# Designing a nanobody against a bacterial VWFA domain

The starting design is a nanobody that sets all three CDR loops against a largely acidic patch on a VWFA domain-containing protein from Betaproteobacteria. Every structure and binding effect here is a prediction and may be mistaken.

Target: MALTLNLEKSARTLVLSLEKAGIAKPPALEVGFGLDVSGSFEDEHRAGITDRLLTRLVPWGLAFDPDKKVEVFTFSSGAAGVHEVGAVDAGNHDGYVANNIIAKVPGWNGGTDYSHLLERMLKHFGWAGPIEKKAGFFGRLMGQKDEVIPVAKKRSLVIVATDGDNADKERTLRVLRESEQRQDQVYFLFLGISNQGSTFPFLERIGDQFGNTGFKAIHNLRQFVGQSDEELNSQLIDEELIAWLKG

Starting design: QVQLVESGGGLVQAGGSLTLSCVASGRTFIIKKMGWFRQAPGKEREFVAAIKVLSKSTNYADSVKGRFTISRDDAKNTVYLQMNSLKPEETAVYYCAAGERKSLTNYPEDYWYWGQGTQVTVSS

This is the structural model for those sequences.
Amino acid sequence: MALTLNLEKSARTLVLSLEKAGIAKPPALEVGFGLDVSGSFEDEHRAGITDRLLTRLVPWGLAFDPDKKVEVFTFSSGAAGVHEVGAVDAGNHDGYVANNIIAKVPGWNGGTDYSHLLERMLKHFGWAGPIEKKAGFFGRLMGQKDEVIPVAKKRSLVIVATDGDNADKERTLRVLRESEQRQDQVYFLFLGISNQGSTFPFLERIGDQFGNTGFKAIHNLRQFVGQSDEELNSQLIDEELIAWLKG
Amino acid sequence: QVQLVESGGGLVQAGGSLTLSCVASGRTFIIKKMGWFRQAPGKEREFVAAIKVLSKSTNYADSVKGRFTISRDDAKNTVYLQMNSLKPEETAVYYCAAGERKSLTNYPEDYWYWGQGTQVTVSS
């Protein structure tokens, strides 16, 4: 039986896990996913393991998002390495990474920075100011002006999957501190992925330091994506996430 | 950056109860946990209890479990320690502490902000 045939059951299992933790009905949230496309993560992408991870996250969109989707972004080095891929849902999840991401996104096989992804997603969900669109060369020639687009504030749960250390630690701390100070209604859950038992001291730090962040280590991604719904949910859901969801 | 001010200490008979309060002020948004330590004369400062600001998860020293309760009023940036069934050996200066990390450790080094302390004396 393919995983896609069980996505509605997986979403019901997630809702039951939340109910047992004190959330009678999942709040309406936008769900975002930031996927590391740095060179160190290439093997996992090409092996289809990150496709399986994305499929296991679709139930979170089904449970929380009124439109039943997860907004997918990719990231590597710098602002140029951040790309809004689009929504994933029950209808298009199969092979989504292979079809849309591998060797196709800006910043594929780049380095690793976190801050530009976080900033872009904050803006996307209506936090950290409006989206600015610059007029292109022909637009300016025809009298078009730069555009500032207000975005409605949307309470959001963002999951970020990465296998490595970032180069922009200070900028990442600043982005997260400013987001917390603004009281942005965005929770960032960082997943540190290592198949060899690596540690993630910076991710542990940022997951522990901010009221709207969390961190989980995944030491065997292939095993993780093959677990039951109950086991997978128990690893991602903790008291801090539950408290944030309630408030 | 953050100031902590304790109150509520005093003299109480053994078996009695006392409530300590601690008000945080300043840049309080950086505080992720608050807690209580105590120091009896001639002894090291010891952990009593701590609470996470967001989740309200708690941690207690084994010696006080079931008798002491830590709680927090978010609107007032105030943490409380309800101490019931007090024993003479709990006579100490009680210190409010706060940290910028969520983990509820019992190590004083993980709490970066401290109050001046409030004396609790439990008479026989």
């Amino acid at each position: 039986m393919a995983l896609t045939l069980n996505l509605e059951k997986s979403a019901r299992t997630l809702v039951l896990s939340l109910e047992k933790a004190g959330i009678a009905k999942p709040p309406a949230l936008e769900v975002g996913f930031g996927l590391d496309v740095s060179g160190s993560f290439e093997d996992e992408h090409r092996a289809g393991i990150t496709d399986r991870l994305l499929t296991r996250l679709v139930p979170w969109g089904l449970a929380f998002d009124p439109d039943k989707k997860v907004e997918v972004f990719t990231f590597s080095s710098g602002a140029a390495g951040v790309h809004e891929v689009g929504a994933v849902d029950a209808g298009n999840h199969d092979g989504y990474v292979a079809n849309n991401i591998i060797a196709k996104v800006p910043g594929w096989n780049g380095g690793t920075d976190y801050s530009h992804l976080l900033e872009r997603m904050l803006k996307h969900f209506g936090w950290a100011g409006p989206i600015e669109k610059k007029a292109g060369f022909f637009g300016r020639l025809m009298g078009q002006k730069d555009e500032v687009i207000p975005v409605a504030k949307k309470r959001s749960l963002v999951i970020v999957a990465t296998d490595g250390d970032n180069a922009d630690k200070e900028r990442t701390l600043r982005v997260l501190r400013e987001s917390e100070q603004r009281q942005d209604q965005v929770y960032f859950l960082f997943l540190g992925i290592s198949n060899q038992g690596s540690t993630f001291p910076f991710l542990e730090r940022i997951g522990d330091q901010f009221g709207n962040t969390g961190f989980k280590a995944i030491h065997n991604l292939r095993q993780f994506v093959g677990q039951s719904d109950e086991e997978l949910n128990s690893q991602l859901i903790d008291e801090e996430l539950i408290a944030w969801l309630k408030g | 950056q953050v100031q902590l001010v304790e109150s509520g200490g005093g003299l109480v008979q053994a078996g009695g109860s006392l409530t300590l309060s601690c008000v945080a002020s300043g840049r309080t948004f950086i505080i992720k946990k608050m807690g209580w330590f105590r120091q009896a004369p001639g002894k090291e400062r010891e952990f009593v209890a701590a609470i996470k600001v967001l989740s309200k998860s708690t941690n207690y020293a084994d010696s006080v479990k079931g008798r002491f309760t830590i709680s927090r009023d978010d609107a007032k940036n105030t943490v409380y320690l309800q101490m019931n069934s007090l024993k003479p050996e709990e006579t100490a200066v009680y210190y409010c502490a706060a940290g910028e990390r969520k983990s509820l450790t019992n190590y004083p080094e993980d709490y970066w902000y401290w109050g001046q302390g409030t004396q609790v004396t439990v008479s026989s």

Numbering is sequential along each chain, not by an antibody scheme. In CDR1, Phe29 rests on target Gln181 and Lys32 forms a salt bridge with target Glu180. In CDR2, Leu54 covers target Ala243 and Trp244, while Ser55 and Ser57 hydrogen-bond to target Glu240 and Glu239, respectively. In CDR3, Arg101, Lys102 and Ser103 gather around target Asp208. This design is the current lead until another beats it.

1. Relative to the current lead, lysine in place of Ser55 and tryptophan in place of Arg101 make a much poorer predicted binder. No reliable pose emerges. Lysine might seem suited to target Glu239 and Glu240, but it may be too long for the spot where serine makes its hydrogen bond.

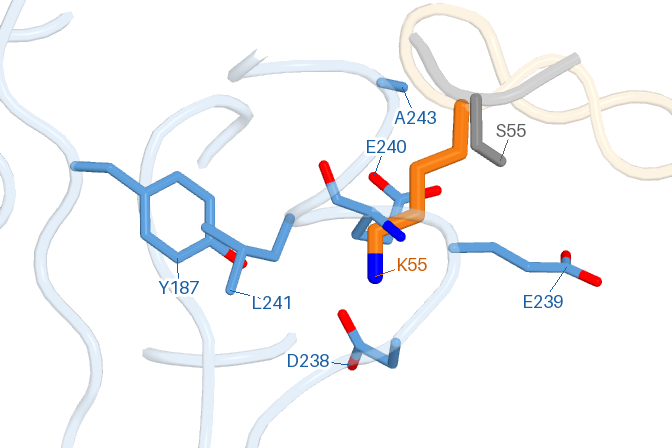
Lysine in place of Ser55, overlaid on the earlier pose near target Glu239 and Glu240, with the old side chain gray, the new one orange and the target blue. Here and below, any dashes link polar atoms that lie close in one sampled model; only those that persist from model to model count as bonds in the text.

2. Per the model, alanine in place of Lys32 and tyrosine in place of Lys102 probably lower affinity sharply. The nanobody finds no convincing position. Alanine cannot pair with target Glu180, and tyrosine is unlikely to reproduce Lys102's hydrogen bonds to the target backbone at Gly207, Phe210 and Thr213.

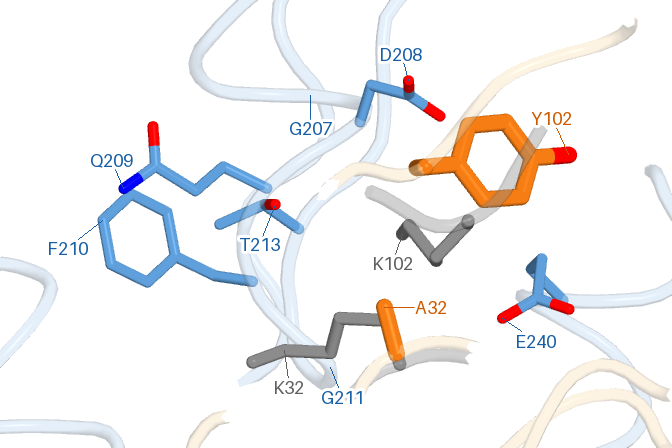
Alanine in place of Lys32 and tyrosine in place of Lys102, overlaid on the earlier pose near target Gly207 to Gly211 and Thr213.

3. With glycine in place of Glu100 and valine in place of Arg101, predicted affinity goes far down. The placement becomes uncertain. Glu100 only grazes the target, but glycine may loosen CDR3, and valine offers less surface to target Asp208 and Gln209.

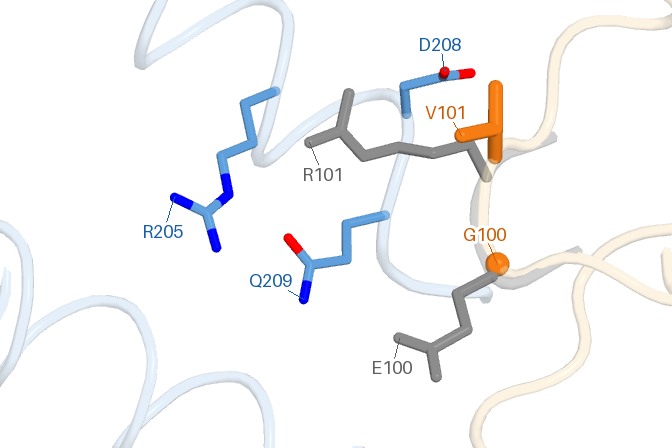
Glycine in place of Glu100 and valine in place of Arg101, overlaid on the earlier pose near target Arg205, Asp208 and Gln209.

4. Tyrosine in place of both Phe29 and Arg101 makes a better predicted binder than the current lead. Tyr101 keeps the packing on target Asp208 and Gln209 without holding a positive charge beside target Arg205, which plausibly helps. Tyr29 only brushes target Glu180 and Gln181. Neither replacement is tested alone, and both carry forward in the new lead.

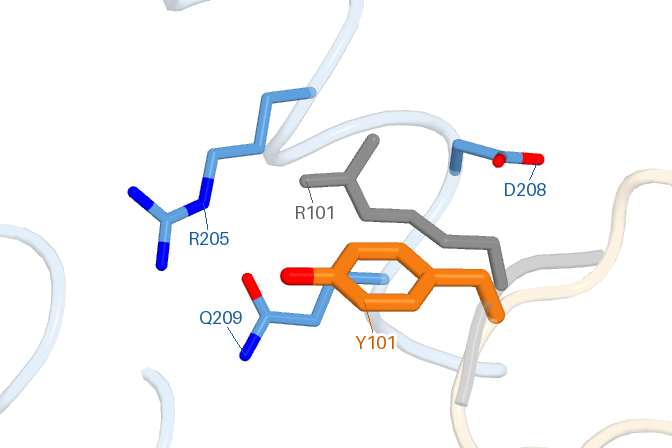
Tyrosine in place of Arg101, with target Arg205, Asp208 and Gln209.

5. The model expects serine in place of Glu100 and arginine in place of Tyr101 to weaken binding greatly. There is no dependable pose. Restoring arginine may revive the repulsion with target Arg205, while serine gives up only a faint touch on target Gln209.

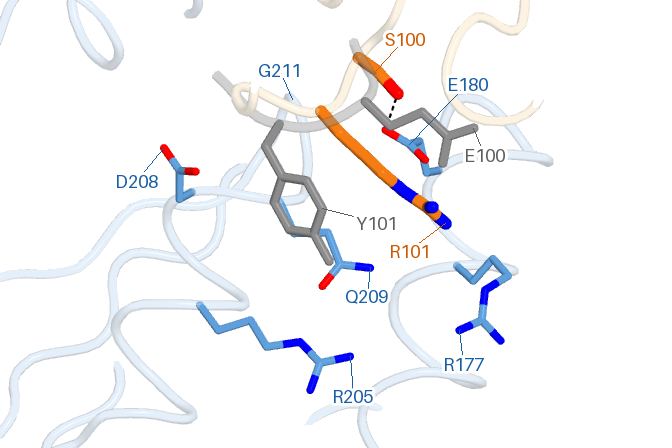
Serine in place of Glu100 and arginine in place of Tyr101, with target Glu180, Arg205, Asp208 and Gln209.

6. For phenylalanine in place of Tyr29 and tryptophan in place of Tyr101, the affinity forecast is down. Trp101 lies against target Arg205, Asp208 and Gln209, but Phe29 makes no lasting contact and the binder's Lys102 stops packing on target Glu240. The larger ring may nudge CDR3.

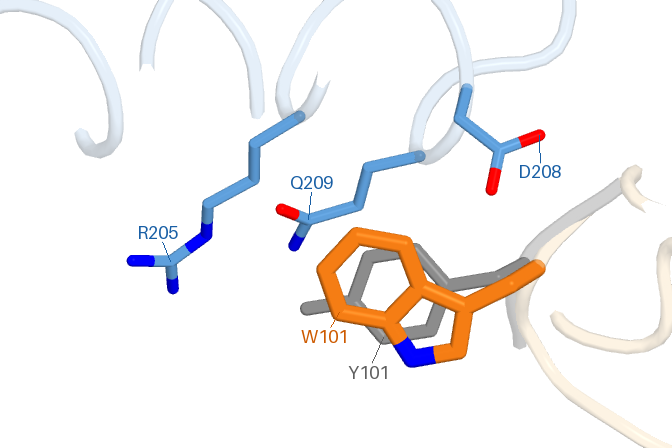
Tryptophan in place of Tyr101, with target Arg205, Asp208 and Gln209.

7. Against the current lead, lysine in place of both Ser55 and Tyr101 gives a far weaker predicted binder. The model cannot place it confidently. The design gives up serine's bond to target Glu240 and would return a positive charge to the vicinity of target Arg205.

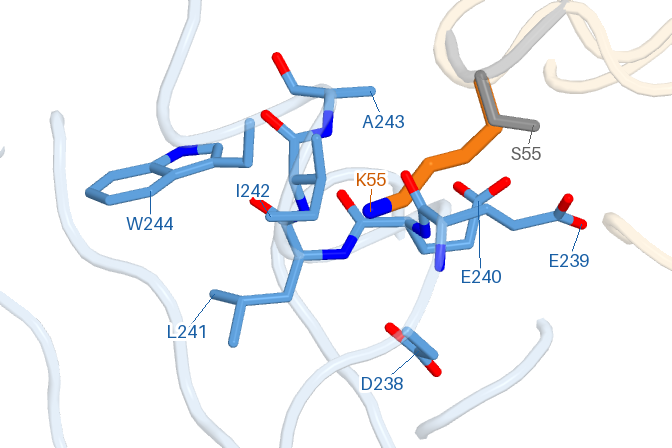
Lysine in place of Ser55, overlaid on the earlier pose near target Glu239, Glu240 and Ala243.

8. According to the model, valine in place of Lys52 and histidine in place of Tyr101 probably cut affinity steeply. No trustworthy pose results. In the current lead, CDR2's Lys52 forms a salt bridge with target Glu239, which valine cannot make. Histidine's smaller ring may also cover target Asp208 and Gln209 less well.

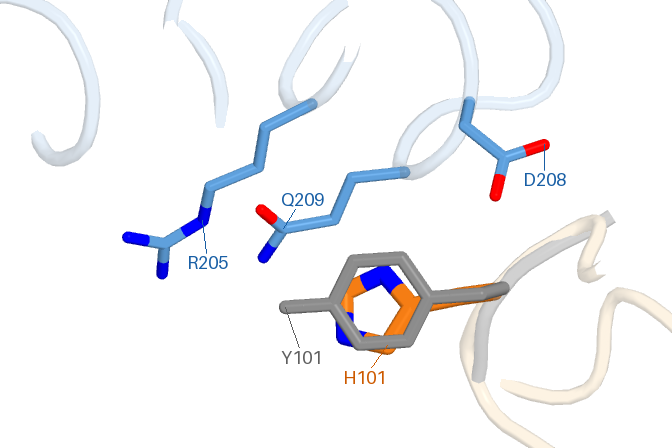
Histidine in place of Tyr101, overlaid on the earlier pose near target Arg205, Asp208 and Gln209.

9. Aspartate in place of Tyr29 and threonine in place of Tyr101 send predicted affinity down. Asp29 has no stable contact, perhaps repelled by target Glu180, and the short Thr101 scarcely reaches target Asp208. The binder's Ser55 and Lys102 also lose their packing on target Glu240.

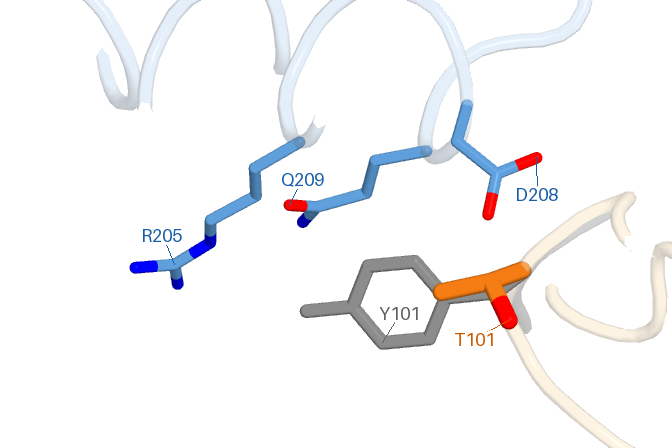
Threonine in place of Tyr101, with target Arg205, Asp208 and Gln209.

10. Compared with the current lead, histidine in place of Lys52 and tyrosine in place of Ser55 make a much poorer predicted binder. Its position is unresolved. Histidine, usually neutral, is a weak substitute in the salt bridge to target Glu239, and tyrosine may crowd target Glu240.

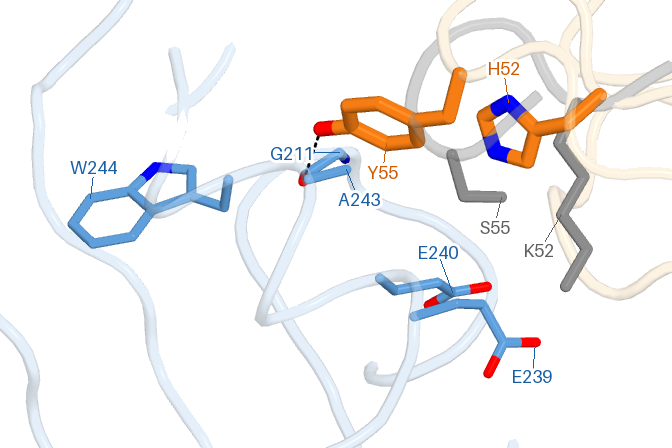
Histidine in place of Lys52 and tyrosine in place of Ser55, with target Glu239, Glu240, Ala243 and Trp244.

11. In the model, arginine in place of Ser57 and glutamate in place of Tyr101 probably reduce affinity a great deal. No pose is credible. Each new charge has a possible partner, target Glu239 and Arg205 respectively, but arginine may overshoot serine's short hydrogen bond, and glutamate would also neighbor target Asp208.

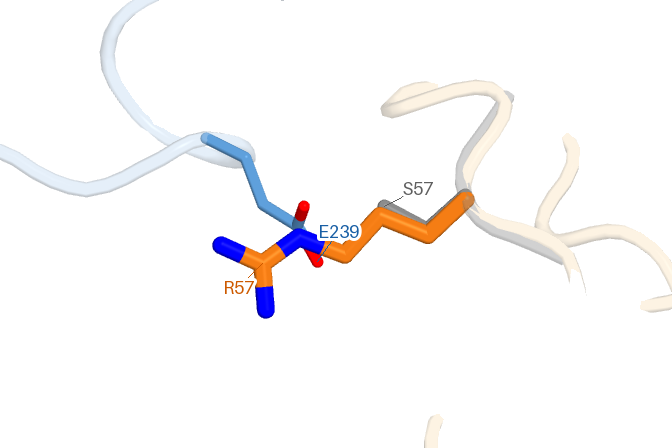
Arginine in place of Ser57, overlaid on the earlier pose near target Glu239.

12. With asparagine in place of Lys32 and threonine in place of Ser57, predicted affinity goes up. Lys32's salt bridge to target Glu180 disappears, but Asn32 keeps a hydrogen bond to the target backbone at Gln209 and adds one at Gly211. A compact amide may suit this loop better. Thr57 preserves the bond to target Glu239. The credit cannot be divided, and both replacements carry forward. In this new lead, Tyr101 also hydrogen-bonds to target Arg205 and Gln209.

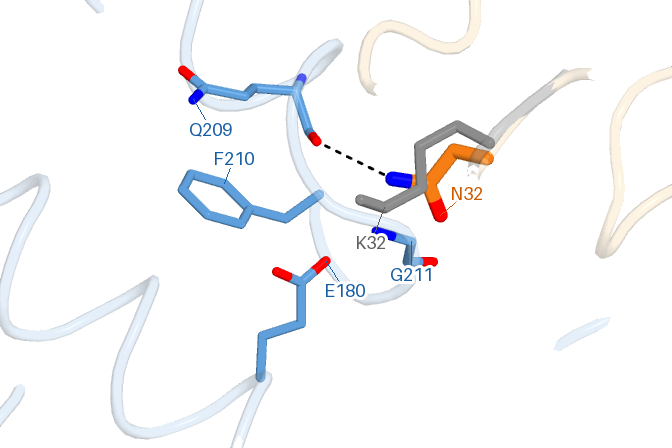
Asparagine in place of Lys32, with target Glu180, Gln209, Phe210 and Gly211.

13. Relative to the current lead, threonine in place of Leu54 and aspartate in place of Ser103 yield a far poorer predicted binder. It has no well-defined pose. Threonine offers less hydrophobic surface to target Ala243 and Trp244, and aspartate would confront target Asp208 with a like charge where serine donates a hydrogen bond.

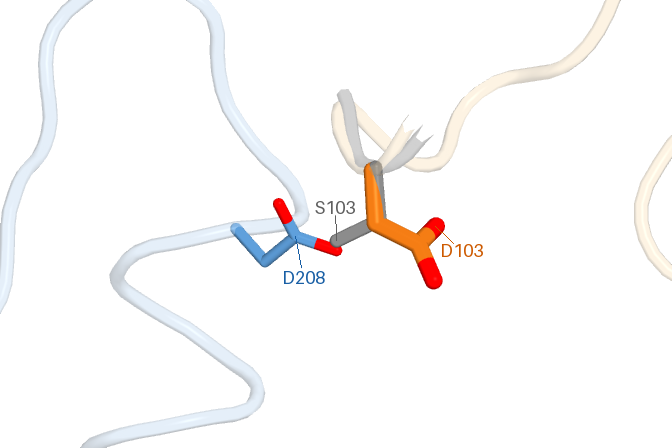
Aspartate in place of Ser103, overlaid on the earlier pose near target Asp208.

14. Per the model, serine in place of Tyr29 and arginine in place of Tyr101 probably lower affinity severely. Arg101 forms a salt bridge with target Glu180, but tyrosine's contacts with target Arg205, Asp208 and Gln209 are gone. Ser29 loses the packing on target Glu180 and Gln181, and the binder's Ser55 no longer packs on target Glu240. The new salt bridge apparently cannot repay these losses.

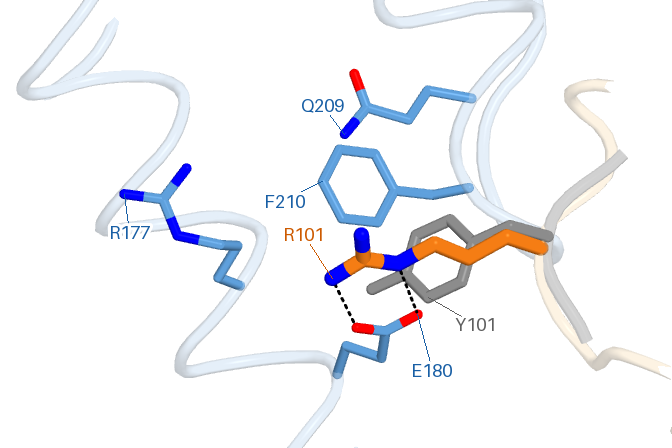
Arginine in place of Tyr101, with the old binder overlaid on the new pose, near target Arg177, Glu180, Gln209 and Phe210.

15. For glutamate in place of Ile30 and leucine in place of Tyr101, the affinity forecast is sharply down. Leu101 still leans on target Asp208 and Gln209, but it loses target Arg205 and has no hydroxyl for tyrosine's hydrogen bonds. In CDR1, Glu30 skims target Glu180 as isoleucine does, now with a potentially repulsive charge.

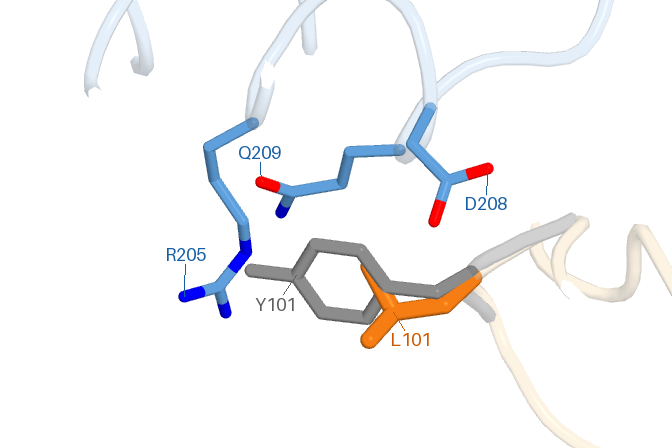
Leucine in place of Tyr101, with target Arg205, Asp208 and Gln209.

16. Beside the current lead, aspartate in place of Glu100 and glycine in place of Ser103 make a much weaker predicted binder. The model settles on no clear pose. Glycine lacks the hydroxyl that bonds to target Asp208 and may make CDR3 floppier. Glu100's marginal contacts say little about shortening it.

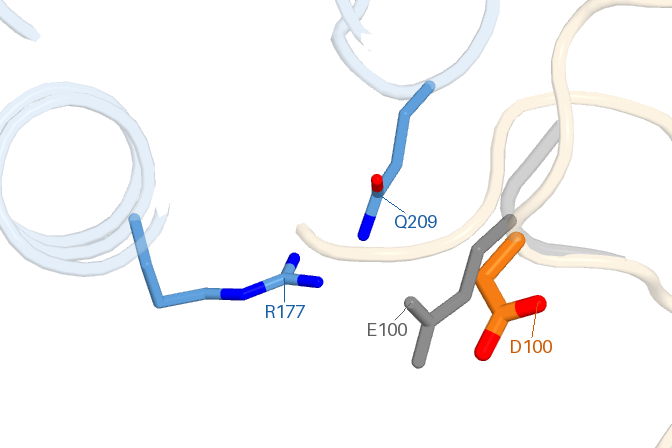
Aspartate in place of Glu100, overlaid on the earlier pose near target Arg177 and Gln209.

17. The model expects methionine in place of Lys52 and arginine in place of Glu100 to lower affinity greatly. The arrangement is again uncertain. In the current lead, Lys52 only grazes target Glu240, and Glu100 target Asp208 and Gln209, so lost contacts do not explain the drop.

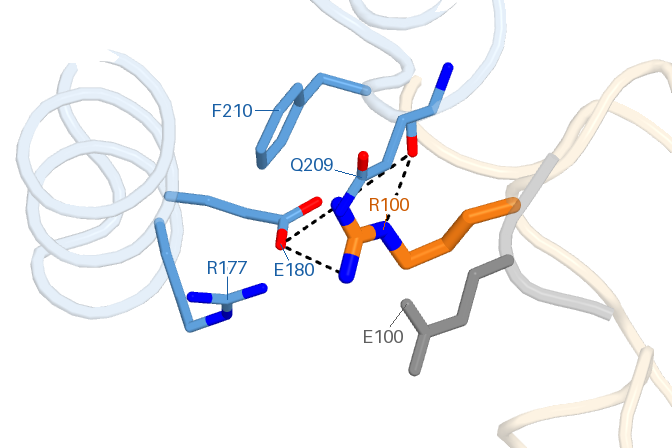
Arginine in place of Glu100, with target Arg177, Glu180, Gln209 and Phe210.

Design 12 is the best overall, carrying Tyr29, Asn32, Thr57 and Tyr101. It is predicted to bind far better than the start, with moderate confidence in its interface.

Final design: QVQLVESGGGLVQAGGSLTLSCVASGRTYIINKMGWFRQAPGKEREFVAAIKVLSKTTNYADSVKGRFTISRDDAKNTVYLQMNSLKPEETAVYYCAAGEYKSLTNYPEDYWYWGQGTQVTVSS

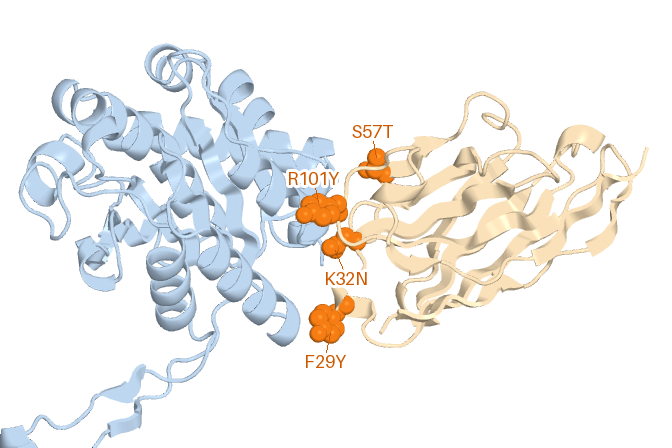
The whole final complex, with the target pale blue, the binder pale orange and side chains that differ from the start as orange spheres.

What does this target want? Replacements all come in pairs, so preferences at single positions are inferences. The predictions favor a CDR3 anchored around target Asp208: a tyrosine at 101 that both packs and hydrogen-bonds, a lysine at 102 reaching the backbone of target Gly207, Phe210 and Thr213, and a serine at 103 bonding to Asp208 itself.

In CDR1, they favor tyrosine at 29 against target Glu180 and Gln181, and asparagine at 32 for the target loop's backbone. In CDR2, they favor hydrophobic leucine at 54 over target Ala243 and Trp244, with small hydroxyl side chains at 55 and 57 for target Glu240 and Glu239.

They argue against charge at 101, long or bulky side chains at 55, and new acids near target Glu180 or Asp208. Binder Lys52 and Glu100 seem best kept despite their light final contacts. Although the patch is acidic, every design that adds a lysine or arginine is predicted to bind worse, and the computed gains come with neutral, polar side chains.